# Recognition of PerR by a minibinder

The target was the putative peroxide resistance protein PerR from Azospirillum, a putative LysR-family transcriptional regulator. Its site combined an exposed strand edge, a largely nonpolar helical surface and loops bearing charged residues.

Target sequence: MAGRLPLTQLRAFEAACRLGSFAAAAQELAVTPSAVSHAIRELERMLGTVLFQRSPRKIEPTPEGRTLYRHVMNGFDQLQRGLQEITTAGPARIRVHCAPSFAAQWLSPRLGRFLGLFPAVELKLSASPDYPLFPSEEYDLSIVYGEPRQTDVVAIPLGQETVCPLCAPAIASRVTAIDDLLSVPLVRSDHNRVTWPMWFDANSAIAATPAGPRFDRSFMAIAAAVNGVGVVLESTRLAERELQSGQLVAPLEGQSQSLRHVAHWMVWPKGAERKHAFRCFVTWLVEELGIPRIDFDKTAPGHRTPPG

Starting binder sequence: MPKYIIDIIDKNVDAFAQNLLDMLDVKDVKVTPSTPEGKDKKGIKILYLEFDKDKKVSKAKLEDKKN

Predicted structure:
Amino acid sequence: MAGRLPLTQLRAFEAACRLGSFAAAAQELAVTPSAVSHAIRELERMLGTVLFQRSPRKIEPTPEGRTLYRHVMNGFDQLQRGLQEITTAGPARIRVHCAPSFAAQWLSPRLGRFLGLFPAVELKLSASPDYPLFPSEEYDLSIVYGEPRQTDVVAIPLGQETVCPLCAPAIASRVTAIDDLLSVPLVRSDHNRVTWPMWFDANSAIAATPAGPRFDRSFMAIAAAVNGVGVVLESTRLAERELQSGQLVAPLEGQSQSLRHVAHWMVWPKGAERKHAFRCFVTWLVEELGIPRIDFDKTAPGHRTPPG
Amino acid sequence: MPKYIIDIIDKNVDAFAQNLLDMLDVKDVKVTPSTPEGKDKKGIKILYLEFDKDKKVSKAKLEDKKN
């Protein structure tokens, strides 16, 4: 073993595990089912262990087989990545669905950085308010607002977002205490889970009916606040760029309670993580967000990372 | 030539496209108003982007797409 990897046998093993059938593996590899069976038995002999259950009805990996499969899958992914990095024959593609305000405010400004790191990757980003169901013919993964209802997918929370009142500096001089919010327009995003009534309640303030313009999406409400329309109740992650530039400020910071929640989730069907472009994008995304790295070998349908 | 394609599929598609161009500091592309047709059709704009060595947008093109 030390001087030579049994690549032919490992390829047969990987295909048989993934496809659940020696016949299907044989078809993919352009060999006979008996050749697949022989390659796997030879591998088992070399390793001194059984990799499949002895069942006449269907093939199932043993615990040792499942462990080997994870490592072989990762190894072949690394080899494929290397080949793609040196070839110009075709782009590695990833199709991403993304909630509109996250796409506009957070993801799109960072696309140049991602593309510089992975120039061989072709990205299709679809910004849509829909919540795609998987499997999908259009998308490999989705970034959605709110916890997904579908349970037979991998679902990863993208961390906590802080929601607080934000406004242009010109408005901030008029908002030095919570009660001052009663005298300025309060901008709303119709579909936000954190609302002005919730914020006032969390701050033990007299609830007032918000007076001010309404928008369908956070990116529109943030833009209105930048233009001095009023005070918006929005995520500091979504308004990160406006806060960094000073176009928006948080006038009640230190005087009020902010609300925190897991706003966005990343969702994909099991198996999508086999694609190199997918792994590049997801690894980059979680690093940019500052959330834990994903062990793709341990993700399964229904997996949910605890809220952080 | 274009490395990246961004589909904008939203009832607020014109406003989204304008916001995105502003965020990317793209000044030479104009948003033409669009009207989605039918219940099953979505307002779609497609933004094609190329980036330079400084990771800034070097070329951009915005198209309306019919389904």
């Amino acid at each position: 073993m030390a001087g030579r990897l049994p690549l032919t046998q490992l390829r047969a093993f990987e295909a048989a595990c993934r496809l659940g059938s020696f016949a299907a593996a044989a078809q993919e590899l352009a060999v006979t089912p008996s050749a697949v069976s022989h390659a796997i038995r030879e591998l088992e002999r070399m390793l001194g262990t059984v990799l499949f259950q002895r069942s006449p009805r269907k093939i199932e990996p043993t615990p040792e087989g499942r462990t080997l499969y994870r490592h072989v899958m990762n190894g072949f992914d690394q080899l494929q990545r290397g080949l793609q990095e040196i070839t110009t024959a075709g782009p590695a593609r990833i199709r991403v669905h993304c909630a509109p305000s996250f796409a506009a405010q957070w993801l799109s400004p960072r696309l140049g950085r991602f593309l510089g790191l992975f120039p061989a990757v072709e990205l299709k980003l679809s910004a849509s308010p829909d919540y795609p169901l998987f499997p999908s013919e259009e998308y490999d993964l989705s970034i959605v607002y709110g916890e997904p209802r579908q349970t037979d997918v991998v679902a990863i929370p993208l961390g906590q977002e802080t929601v607080c009142p934000l406004c242009a500096p010109a408005i901030a001089s008029r908002v030095t205490a919570i009660d001052d919010l009663l005298s300025v327009p309060l901008v709303r995003s119709d579909h936000n889970r954190v609302t002005w009534p919730m914020w006032f309640d969390a701050n033990s303030a007299i609830a007032a009916t918000p007076a001010g313009p309404r928008f369908d999406r956070s990116f529109m409400a943030i833009a209105a606040a930048v233009n001095g329309v009023g005070v918006v109740l929005e995520s500091t992650r979504l308004a990160e760029r406006e806060l960094q530039s000073g176009q928006l400020v948080a006038p009640l910071e230190g005087q009020s309670q902010s609300l925190r929640h897991v706003a966005h989730w990343m969702v994909w069907p099991k198996g999508a993580e086999r694609k190199h472009a997918f792994r590049c994008f997801v690894t980059w995304l979680v690093e940019e967000l500052g959330i834990p790295r994903i062990d793709f070998d341990k993700t399964a349908p229904g997996h949910r990372t605890p809220p952080g | 030539m274009p490395k990246y394609i961004i589909d904008i599929i939203d009832k607020n598609v014109d406003a989204f496209a304008q916001n995105l161009l502003d965020m990317l500091d793209v000044k030479d592309v104009k948003v033409t108003p669009s009207t989605p047709e039918g219940k099953d059709k979505k307002g779609i704009k497609i933004l094609y982007l190329e980036f330079d060595k400084d990771k800034k947008v070097s070329k951009a093109k915005l198209e309306d797409k019919k389904n």

The first strand of the 67-residue binder paired with target residues Leu123 to Ala127, while its first helix lay across Pro100, Ala104 and Phe219. Throughout, residues numbered 100 or higher belong to the target, and all others to the binder. Every structure and binding outcome described here was computed, not measured. Each design was compared with the parent sequence, the best one up to that point.

## The rim around Gly112 and Leu115

K55G removed a binder loop side chain that had rested on the target's Gly112 and Gly116. The design was predicted to outperform the starting sequence and became the parent. Gly55 only grazed Gly112, while Ile5 gained contact with Lys124. A long side chain here may have kept the binder from settling against the target.

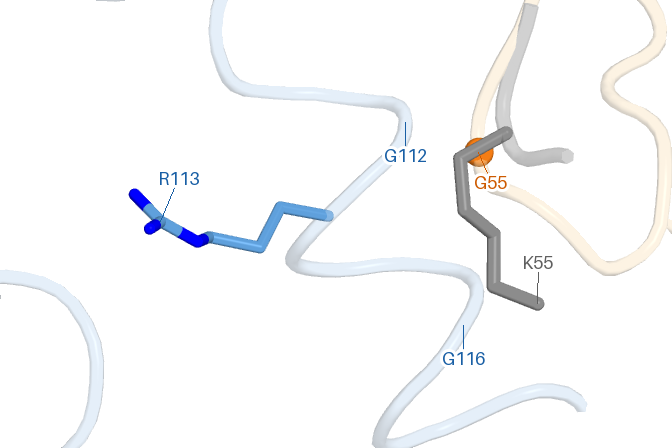
K55G beside target Gly112 and Gly116, with the old residue in gray, the new in orange and the target's residues in blue. These views use one predicted model apiece and draw its polar contacts as dashes; the text follows the consensus of the predictions, so the two can differ.

Y4V replaced a tyrosine on the binder's first strand that had touched Leu115 and Leu123. The modelled complex bound far more tightly, and the change was kept. Val4 held both leucines, while Pro2 reached Leu115 and Leu20 reached Ala104. Compact, β-branched valine suits strands, and probably let the whole binder sit closer.

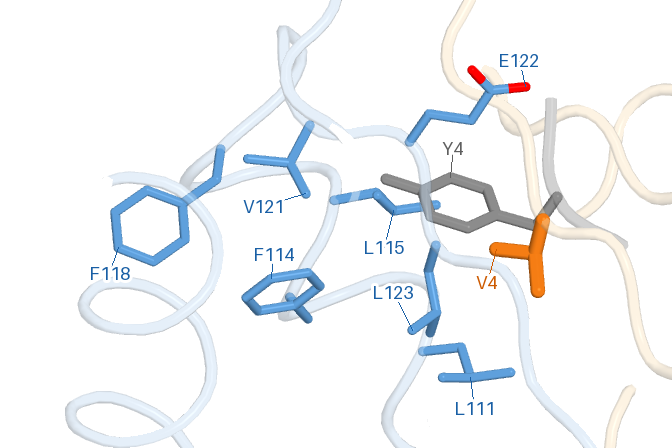
Y4V among target Leu111, Leu115 and Leu123.

## The paired strand and its neighboring helix

D7N/F16K altered Asp7, whose backbone paired with Leu125 and Ala127, and Phe16, which lay against Pro100, Ala104, Ala127 and Phe219. The predicted hold became far looser, and the parent sequence stood. The binder could not be placed reliably. Burying lysine's charge in a nonpolar patch was the likelier cause, although this design did not separate the changes.

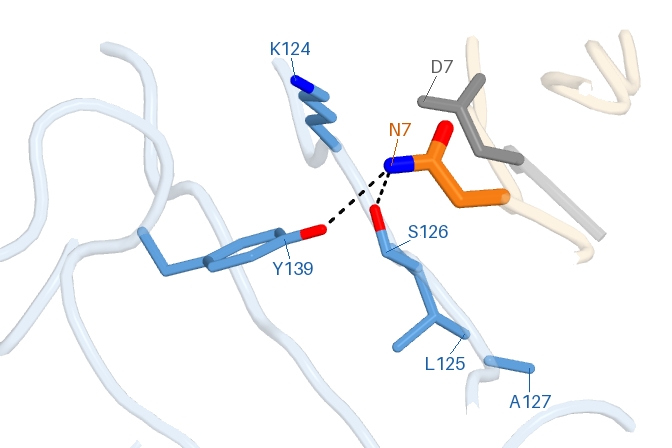
D7N beside the target strand from Lys124 to Ala127.

V4I/N19A changed the valine touching Leu115 and Leu123, along with a helix asparagine that hydrogen-bonded to Gln105 and leaned on Phe219. The design roughly matched the parent sequence in prediction and was not adopted. Ile4 additionally reached Leu111, while Ala19 kept Phe219 but lost the hydrogen bond. Either both changes were tolerated or their effects cancelled.

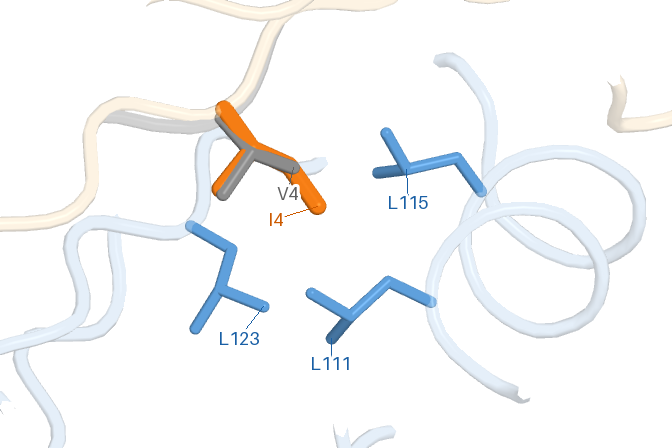
V4I with target Leu111, Leu115 and Leu123.

M23Q replaced a helix methionine that lay against Gln105 and Arg241. The computed complex bound about as tightly as before, so methionine stayed. Gln23 formed hydrogen bonds to Gln105, Arg241 and Glu242, which perhaps only repaid the cost of stripping water from these polar groups.

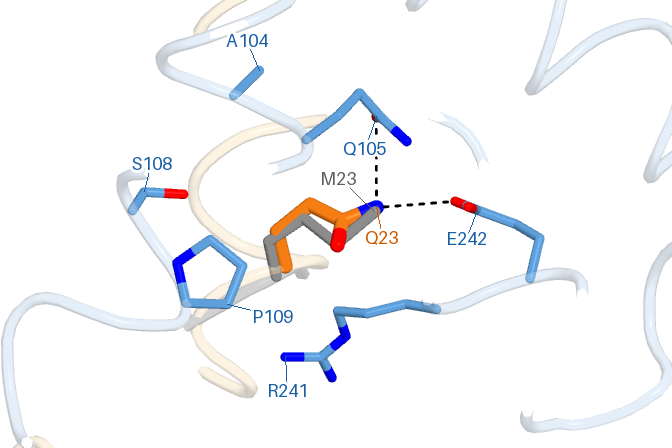
M23Q near target Gln105, Arg241 and Glu242.

D7S shortened the strand residue that rested on Ser126 and paired with Leu125 and Ala127. It left the expected hold much as it was and was not kept. Ser7 preserved all these contacts, suggesting that the backbone mattered more here than the carboxylate.

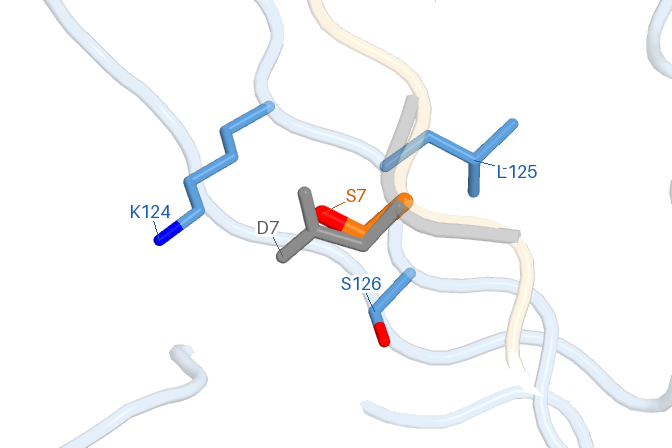
D7S opposite target Lys124, Leu125 and Ser126.

D10S removed a charge at the end of the same strand, where Asp10 had formed a salt bridge with Arg217. Predicted performance was about level with the parent sequence, which was retained. Ser10 found no lasting partner, and Asn12 lost its hydrogen bond to Asp216. These polar links apparently added little net stability.

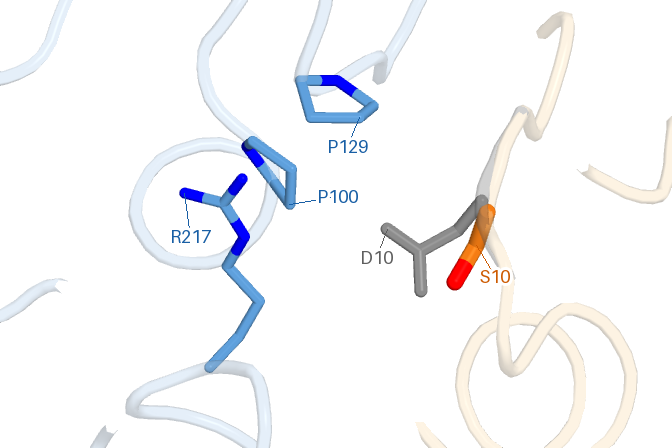
D10S near target Pro129 and Arg217.

## The target's helical surfaces

P2I/G55L changed a proline lying on Leu115 and Pro119, and the glycine that brushed Gly112. The modelled complex bound less tightly, and the pair was dropped. Ile2 kept only Leu115, while Leu55 met Gly112 and Gly116, as lysine once had. That resemblance suggested renewed crowding at position 55, although losing the proline may also have contributed.

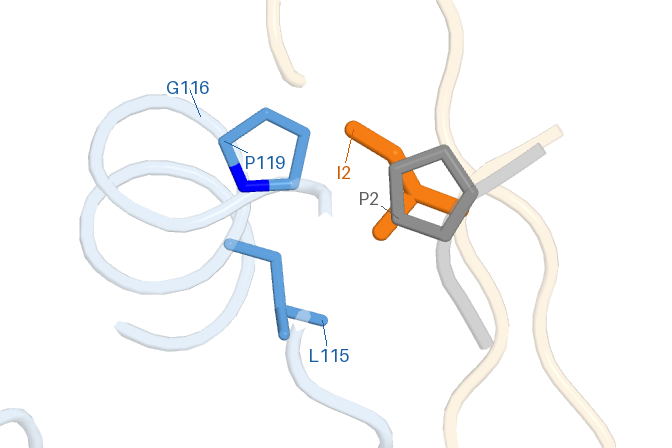
P2I beside target Leu115, Gly116 and Pro119.

F16L/L20F exchanged side chains one turn apart on the binder's helix. Phe16 had touched Pro100, Ala104, Ala127 and Phe219, whereas Leu20 had touched only Ala104. The predicted hold became tighter, and this design became the parent sequence. Leu16 retained Pro100 and Phe219, and Phe20 spread over Ala103, Ala104, Ser108 and Ala127. Ala15 also gained Phe219, and Met23 regained Pro109. The small target residues facing position 20 probably left good room for a ring, but the gain could be credited only to the pair.

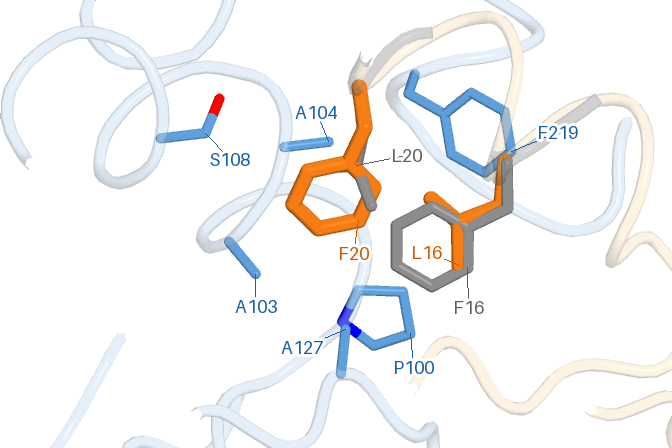
F16L/L20F against target Pro100, Ala103, Ala104, Ser108, Ala127 and Phe219.

D7E/M23N lengthened Asp7, which in this parent formed a salt bridge with Lys124, and replaced the methionine touching Gln105, Pro109 and Arg241. The design was computed to perform about as well as the parent sequence and was set aside. Glu7 kept the backbone pairing but traded the salt bridge for a hydrogen bond to Ser126. Asn23 hydrogen-bonded to Gln105, Arg241 and the backbone of Ala104. Both positions seemed to accept alternative polar contacts.

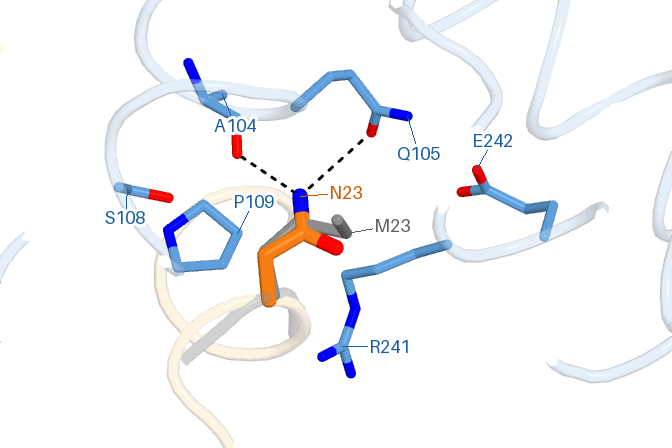
M23N among target Ala104, Gln105, Pro109 and Arg241.

## Around Ala127 and the charged loops

I8F/D25W introduced aromatic rings at strand residue Ile8, which scarcely reached Ala127, and loop residue Asp25, which formed a salt bridge with Arg241. The complex was predicted to bind less tightly, and neither change was kept. Phe8 pressed on Ala127, while Trp25 only skimmed Arg241. Phe20 left Ala127 for Leu125, Ile9 lost Ser128, and Met23 lost Pro109. Crowding near Ala127, the missing salt bridge or both could have been responsible.

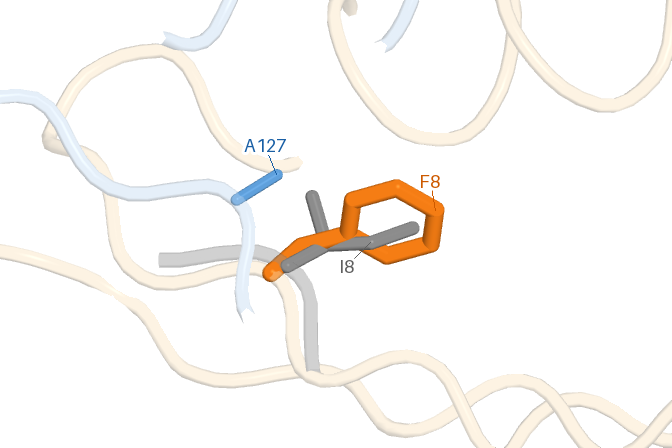
I8F next to target Ala127.

K42A trimmed a binder loop lysine that touched Pro129 and paired with the charge of Asp130. The computed hold stayed about the same, and lysine was retained. Ala42 made no persistent contact, so this peripheral salt bridge appeared dispensable, perhaps because water competed for both charges.

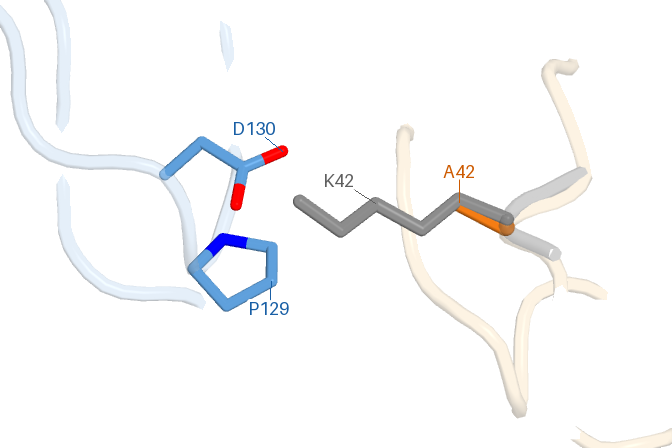
K42A near target Pro129 and Asp130.

D7Q neutralized the strand aspartate that contacted Lys124 and Ser126. The design approximately equalled the parent sequence in prediction and went no further. Gln7 lost the salt bridge, hydrogen-bonded to Ser126 and preserved the pairing with Leu125 and Ala127, again pointing to the backbone as the main contributor.

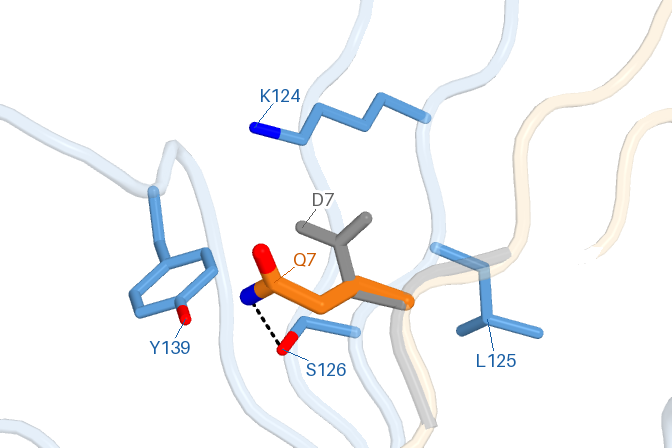
D7Q beside target Lys124, Leu125 and Ser126.

I8W enlarged the isoleucine at the fringe of Ala127. The modelled complex bound far less tightly, and the change was rejected. Trp8 settled on Ala127, but Phe20 lost that residue, Leu24 lost Ser108, and Asp25 lost its salt bridge to Arg241. Both rings tried at position 8 thus seemed to compete with Phe20, and tryptophan may have wedged the binder's helix away.

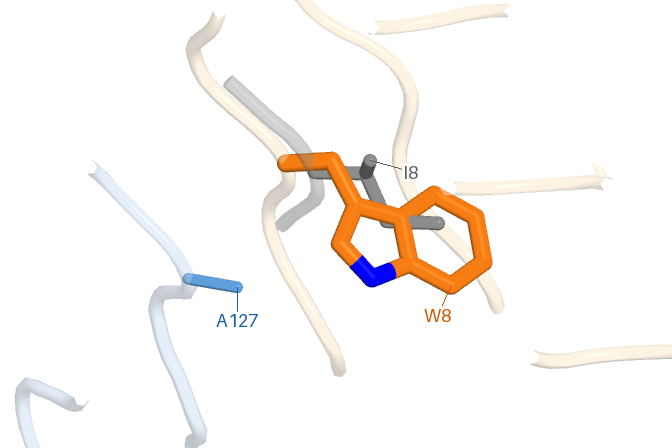
I8W next to target Ala127.

## The Phe219 patch and the binder's amino terminus

L16D put a carboxylate where leucine had rested on Pro100 and Phe219. The predicted hold became far looser, so leucine stayed. No dependable arrangement of the complex emerged. As with lysine at this position, the likely cost was removing a charge from water against a surface that offered it no partner.

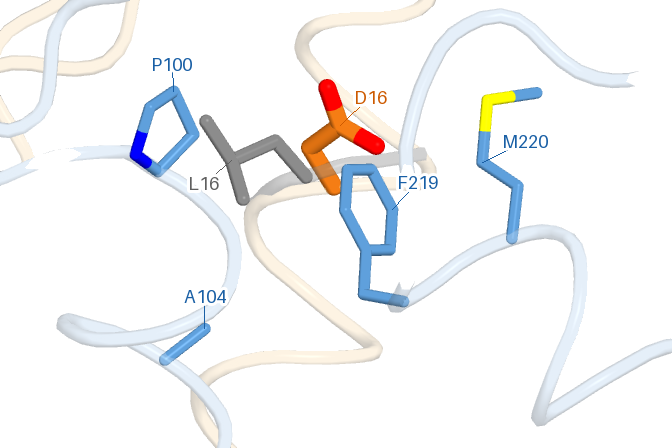
L16D, overlaid on the parent's pose, with target Pro100, Ala104, Phe219 and Met220.

P2F/I5W enlarged Pro2, which touched Leu115, and Ile5, whose backbone paired with Leu125. The design was predicted roughly to match the parent sequence and was not adopted. Phe2 extended to Gly116 and Pro119, while Trp5 made only the same backbone bond. The contacts did not explain why the broader packing brought no gain.

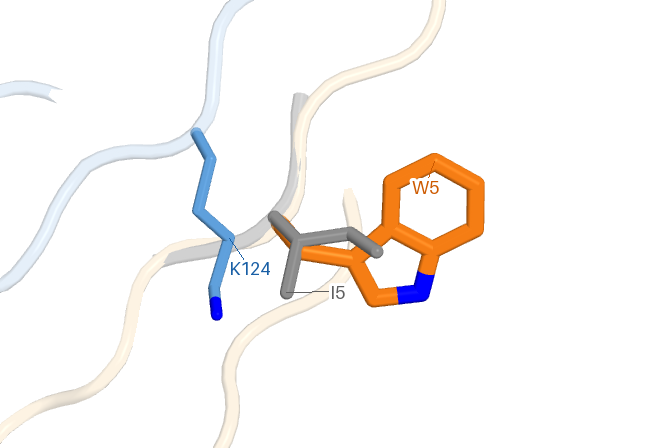
I5W near target Lys124, with the parent binder overlaid on the new pose.

## The interface as a whole

The best design of the series carried Y4V/F16L/L20F/K55G. It was predicted to bind far better than the starting sequence, with a confidently modelled interface.

Final binder sequence: MPKVIIDIIDKNVDALAQNFLDMLDVKDVKVTPSTPEGKDKKGIKILYLEFDKDGKVSKAKLEDKKN

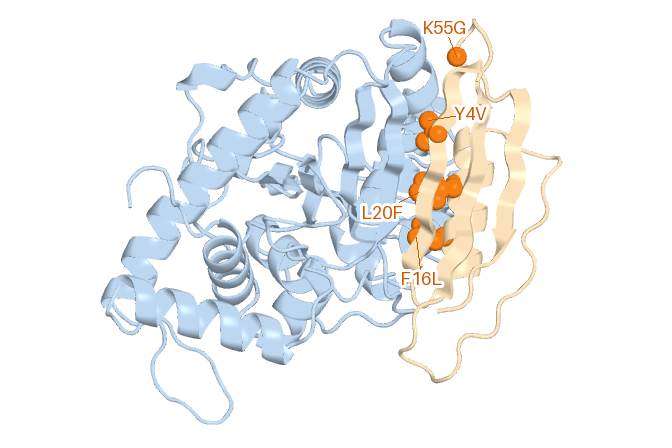
The final complex, with the target in pale blue, the binder in pale orange and side chains differing from the start as orange spheres.

The predictions favored a binder that paired its backbone at positions 5, 7 and 9 with the target's Leu125 and Ala127, supported by well-fitted nonpolar side chains. They preferred a compact, branched residue at position 4 against Leu115 and Leu123, and glycine at position 55 beside Gly112. On the helix, they favored Leu16 against Pro100 and Phe219 together with Phe20 over the small residues around Ala104.

Positions 7 and 23 accepted several polar side chains, and the salt bridges from positions 10 and 42 could each be removed with little predicted effect. The features to avoid were a charge at position 16, a large ring at position 8 and probably bulk at position 55. Added contact alone did not ensure tighter predicted binding: a side chain appeared to help when it also let its neighbors rest against the target.